A minibinder against the UPF0751 protein DSY3086

The target is the UPF0751 protein DSY3086 from Desulfitobacterium hafniense.

Target sequence: MKLAIIGGYNFERHSKSMGKLKNIELRFHDGVPKKNNKKVLENLIKDTDCVIIVQMVCSHSSMWDAKDVARKYNKKIYYSQAKGLASVLTMIEKEHGIRTA

Starting binder sequence: SPSLSSAERRRYRRLAIPLIKEIRKDNGNEISKAILFAAVVERLEDRGVDVSDDLIDLIADVVIEEMSQ

This is the structural model for those sequences.
């Protein structure tokens, strides 16, 4: 199972160590616009099972682009008001029945 | 260069293990490793610890060890 997490301060720093935990696959975008950001988001999202947007820690443009991409590829979108990674993962497990490890 | 010394690794393990036990007590022993890992990092940041990439990696190792028991 693959989840795209869009937004979140410093969440991407956890990516390497998350692999050790033998979790479901978590893909991170920090919510800051990149060069060709919509294409970056497309490559990240298109083969995931769903998209989580961390609203409080995501640029407006990245949020809109992620929404457009998710709709294009028929991905379910979930929105988190939580700001910290632990709280975001708790929301995903609790509200959507997804086990993250 | 944010490499951890052997002494720093021992010190941070001594901090991390009680935090893991506290978080498991408060949230249930069935808490996922990913949530527990992220929560320990946040607790150390809240205490003013400069959490390097090497420390994040150590925390993951400690979580794996504690959850394997």
């Amino acid at each position: 199972m693959k989840l795209a997490i869009i937004g979140g301060y410093n969440f991407e720093r956890h990516s390497k160590s998350m692999g050790k935990l033998k979790n479901i696959e978590l893909r991170f975008h920090d919510g800051v616009p990149k060069k060709n950001n919509k294409k970056v988001l497309e490559n990240l999202i298109k083969d995931t099972d769903c998209v989580i947007i961390v609203q409080m820690v995501c640029s407006h443009s990245s949020m809109w682009d992620a929404k457009d991409v998710a709709r294009k590829y028929n991905k379910k979108i979930y929105y988190s008001q939580a700001k910290g990674l632990a709280s975001v993962l708790t929301m995903i497990e609790k509200e959507h029945g997804i086990r993250t490890a | 260069s944010p490499s951890l010394s052997s002494a720093e690794r021992r010190r941070y393990r001594r901090l991390a293990i009680p935090l893991i036990k506290e978080i498991r007590k408060d949230n249930g022993n069935e808490i996922s490793k990913a949530i527990l890992f992220a929560a320990v990092v946040e607790r150390l940041e809240d205490r003013g610890v400069d959490v390097s990439d090497d420390l994040i990696d150590l925390i993951a190792d400690v979580v794996i060890e504690e959850m394997s028991q």

All structures and binding outcomes here are computed predictions, and none comes from an experiment.

The first round makes the mutation I35V, and the design ranks level with the start. The binder's Ile35, on helix 2, lies against the target's Leu89, Thr90 and Glu93. Valine, one carbon shorter, reaches only Leu89, so the other contacts appear dispensable. The starting design remains the current lead.

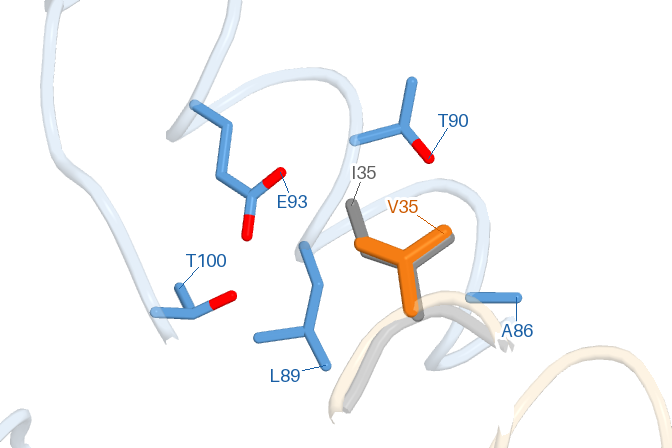
I35V beside the target's Leu89, Thr90 and Glu93, with the old side chain gray, the new one orange and target residues blue. The close-ups each come from a single predicted structure, whose polar contacts are dashed; the text counts only contacts that most of the models share.

Round two combines S32K, A34V and I56A, and predicted affinity is about unchanged. In the binder's loop, Lys32 loses the hydrogen bonds that serine makes to the target's Glu93 and Thr100. On helix 2, the larger Val34 adds nonpolar contact with the target's Ile24 and Leu89, while position 56, on helix 3, trades the target's Arg13 for His14. Gains and losses may cancel, and none of the mutations is kept.

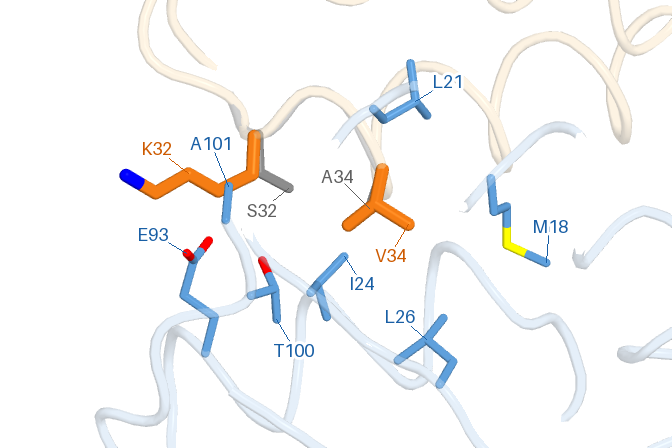
A34V and S32K near the target's Met18, Ile24, Glu93 and Thr100.

With S1N, I35V and I59V, round three probably comes out behind in the prediction. Binder positions 1 and 59 make no lasting contact with the target before or after, and Val35 behaves as it does alone. The contacts offer no clear explanation, and the current lead stands.

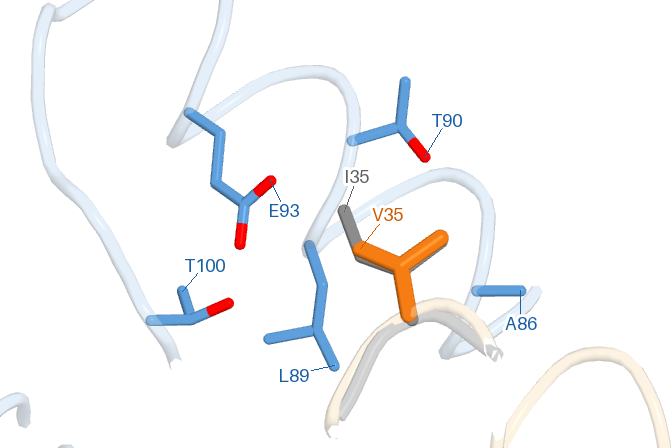
I35V facing the target's Leu89, Thr90 and Glu93.

Round four brings I35V, F37Y and I56M, and the design ranks higher, becoming the current lead. On binder helix 2, Tyr37 keeps phenylalanine's contacts with the target's His14, Ser17, Met18 and Leu21 and adds a hydrogen bond to His14. The flexible Met56 spans the target's Arg13 and His14, where isoleucine meets only Arg13. That arginine also switches its salt bridge from the binder's Asp53 to Glu45. Since I35V alone is neutral, the closer engagement of His14 is a plausible cause, though the credit cannot be divided.

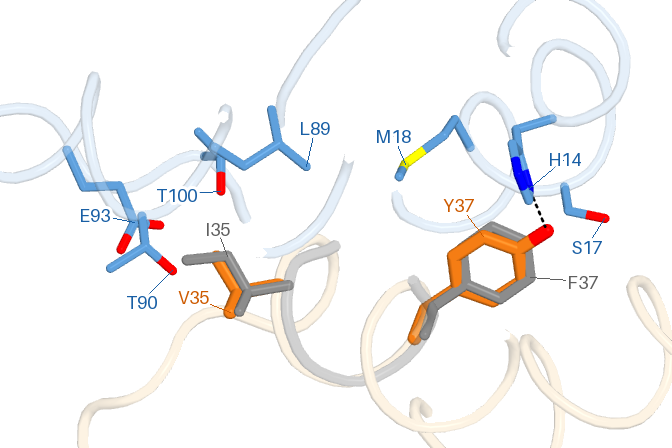
F37Y and I35V with the target's His14, Ser17, Met18 and Leu89.

V41Q, in round five, leaves the ranking much as it is. Valine and glutamine at this helix 2 position both rest on the target's His14, and the new amide finds no hydrogen bond partner. The binder keeps Val41.

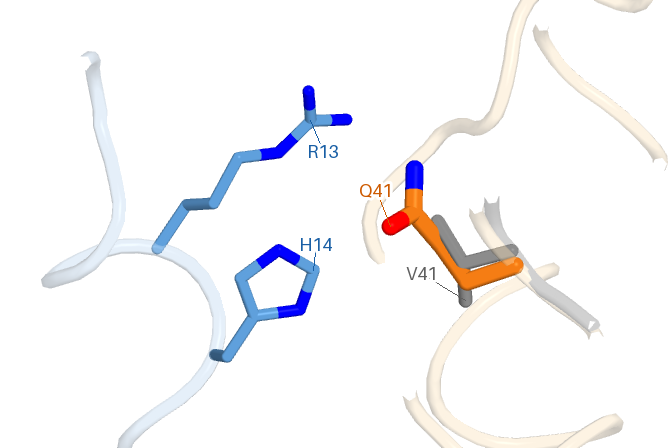
V41Q next to the target's Arg13 and His14.

Round six tests S32Q, and predicted affinity holds steady. The binder's Ser32 hydrogen bonds to the target's Glu93 and Thr100, whereas the longer glutamine bonds to Asn23 and Thr100. This looks like an even exchange of polar partners, and serine stays.

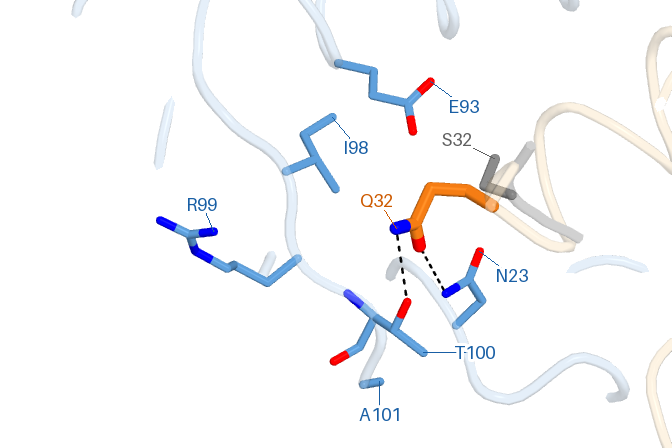
S32Q among the target's Asn23, Glu93 and Thr100.

In round seven, Y37F, V49I and M56L put the design far behind in the prediction. The binder's Phe37 retains the ring contacts but has no hydroxyl to bond with the target's His14. Leu56 touches the same target residues as methionine, and loop position 49 stays off the interface. The binder's Val41 also loses His14, and its Glu45 loses the salt bridge to the target's Arg13. The missing hydroxyl is a likely contributor, though it is not tested alone. All three mutations are dropped.

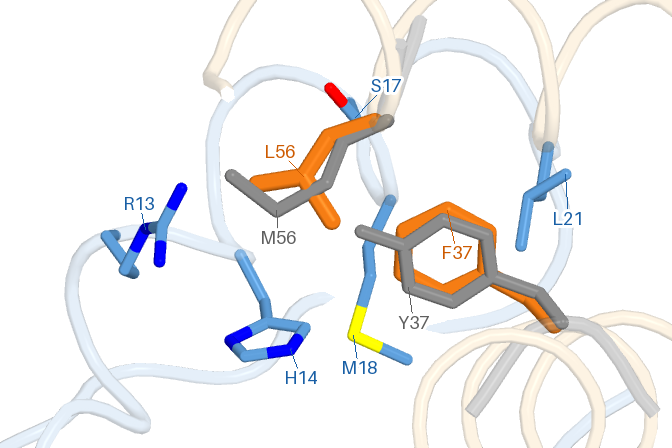
Y37F and M56L against the target's Arg13, His14, Ser17 and Met18.

Round eight makes K33Q, and predicted affinity increases. Like lysine, the binder's Gln33 lies against the target's Leu21 from the start of helix 2. It gives up contact with the target's Ala101 and forms a hydrogen bond to the backbone of Lys22. A neutral amide, able to donate and accept hydrogen bonds, may suit this lysine-bearing target loop better than another positive charge. This variant is now the current lead.

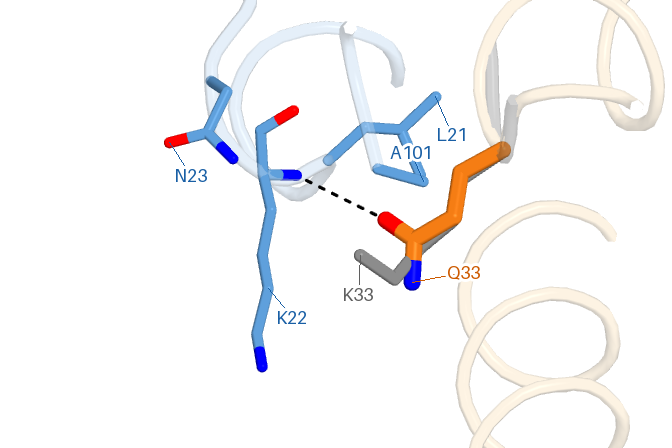
K33Q beside the target's Leu21, Lys22 and Asn23.

Round nine introduces V35N, A39L and V51Q, and the result ranks lower. The binder's Asn35 adds hydrogen bonds to the target's Thr90 and Glu93. Leu39 on helix 2 and Gln51 in the following loop engage the target's Ala86 and Arg13, respectively, which their predecessors only graze. However, the binder's Ala34, Val41 and Glu42 lose their respective contacts with the target's Met18, His14 and Leu85 backbone. Polar groups must shed water to pair up, so the new bonds may not repay these losses. The set is discarded.

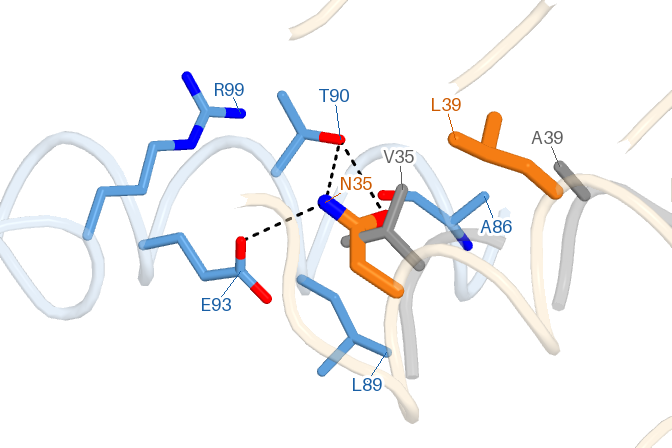
V35N and A39L near the target's Ala86, Leu89, Thr90 and Glu93.

With M56S in round ten, predicted affinity decreases. The small serine hydrogen bonds to the target's Ser17 but no longer covers Arg13 and His14, and the binder's Val41 also parts from His14. In this design, a polar bond seems a poor substitute for methionine's packing, so Met56 stays.

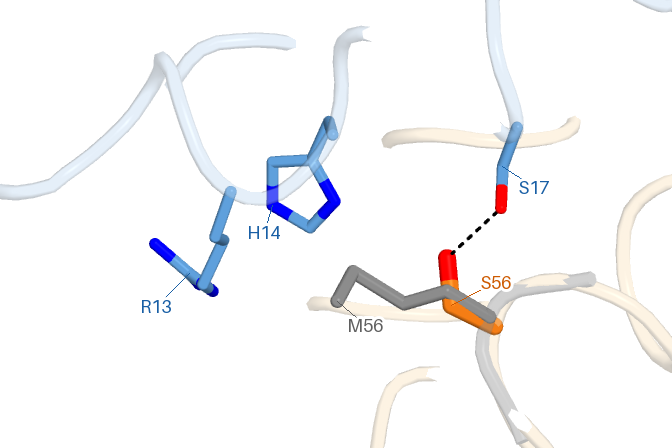
M56S with the target's Arg13, His14 and Ser17.

Round eleven, D57T, ranks alongside the current lead. On binder helix 3, threonine gives up aspartate's salt bridge to the target's Lys16 and its side-chain bond to Ser17, but keeps the backbone bond to Ser17 and the contact with Lys20. The salt bridge apparently adds little, as is common for ion pairs exposed to water. The mutation is not adopted.

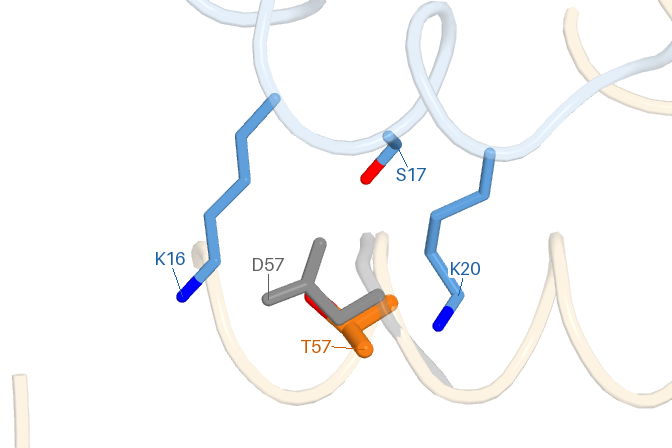
D57T facing the target's Lys16, Ser17 and Lys20.

Round twelve applies Q33W, D53Q and M56R, and predicted affinity decreases sharply. The binder can no longer be placed reliably on the target, so its new contacts cannot be read. Bulky tryptophan replaces the glutamine that bonds to the target's Lys22, while helix 3 loses a negative charge and gains a positive one near the target's Arg13. Crowding or repulsion could be responsible, and the current lead is retained.

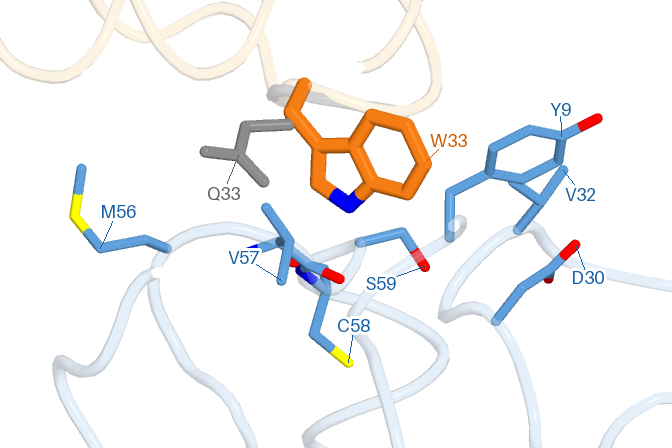
Q33W, with the old binder laid onto the new pose, near the target's Tyr9, Asp30, Val32 and Cys58.

Q33K, V35I and Y37H come out behind in the prediction in round thirteen. The binder's smaller His37 bonds to the target's Ser17 and still meets Leu21, but loses tyrosine's contacts with His14 and Met18. Lys33 exchanges the bond to the target's Lys22 for a backbone bond with Ala101, and Ile35 regains the target's Thr90 and Glu93. Undoing K33Q probably costs something, and the smaller ring may add to that. None is carried forward.

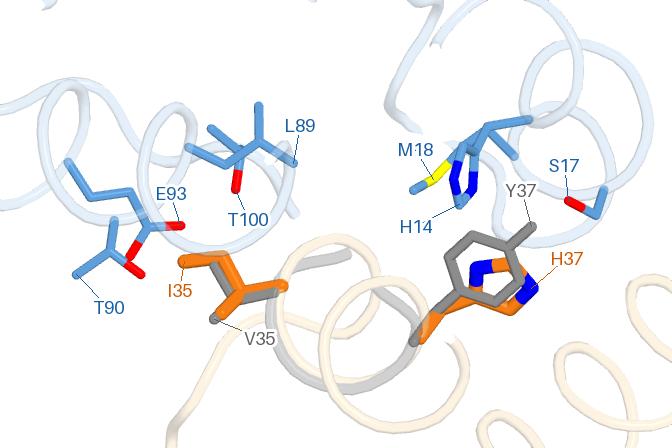
Y37H and V35I with the target's His14, Ser17, Met18 and Leu89.

Round fourteen makes A34L, A39L and M56L, with no appreciable change in rank. The binder's Leu34 reaches the target's Leu21 as well as Met18, Leu39 settles against Ala86, and Leu56 still covers Arg13 and His14. The added packing may be offset by lost bonds from the binder's Gln33 and Glu42 to the target backbone. The tolerance of leucine here also hints that M56L alone does not explain round seven. The current lead is unchanged.

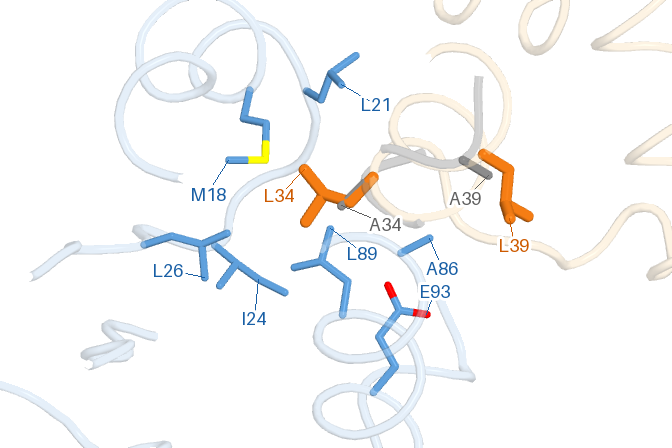
A34L and A39L near the target's Met18, Leu21 and Ala86.

In round fifteen, K21R, E22Q and G28N come out slightly ahead in the prediction and are kept. Binder positions 21 and 22 lie on helix 1 and position 28 in the loop after it. Neither the old nor the new residues touch the target consistently, so the contacts do not explain the small gain.

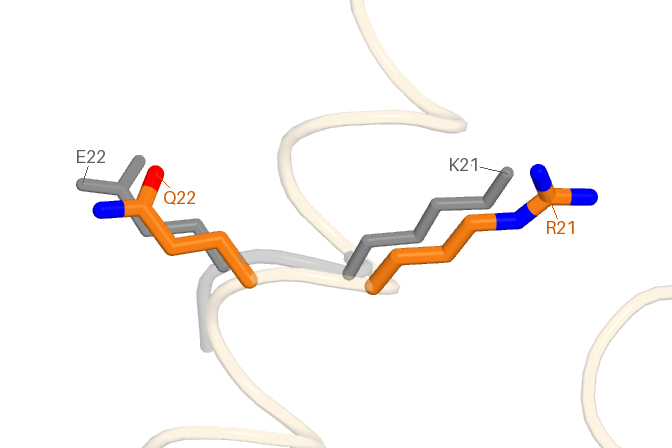
K21R and E22Q on the binder, with no target residue near enough to be drawn.

The best design overall carries K21R, E22Q, G28N, K33Q, I35V, F37Y and I56M. It ranks far higher than the start, and its interface is predicted with confidence.

Final binder sequence: SPSLSSAERRRYRRLAIPLIRQIRKDNNNEISQAVLYAAVVERLEDRGVDVSDDLMDLIADVVIEEMSQ

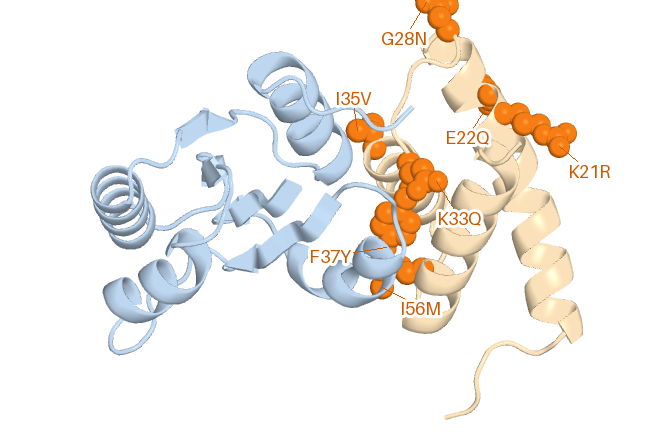
The final complex, with the target pale blue, the binder pale orange and side chains that differ from the start as orange spheres.

Against this target, the predictions favor a binder whose helices 2 and 3 cover the stretch from Arg13 to Leu21, particularly His14. The preferred binder residues are tyrosine at 37, offering both a ring and a hydroxyl, a long nonpolar side chain such as methionine at 56, and glutamine at 33 to bond with the target's loop backbone. Small nonpolar residues suffice at binder positions 34, 35 and 38, against the target's Met18, Leu89 and Leu85. Around this core, the binder's Glu42 bonds to the backbone of the target's Leu85 and Ala86, and its Glu45, Asp57 and Asp61 pair with the target's Arg13, Lys16 and Lys20. Of these acids only Asp57 is varied, and its charge appears optional. Binder positions 32 and 41 also tolerate some change.

The predictions disfavor serine at binder position 56, lysine in place of Gln33, and combinations that replace Tyr37 or bring in tryptophan at 33 with arginine at 56. They favor preserving the packing around the target's His14 over adding hydrogen bonds at its expense.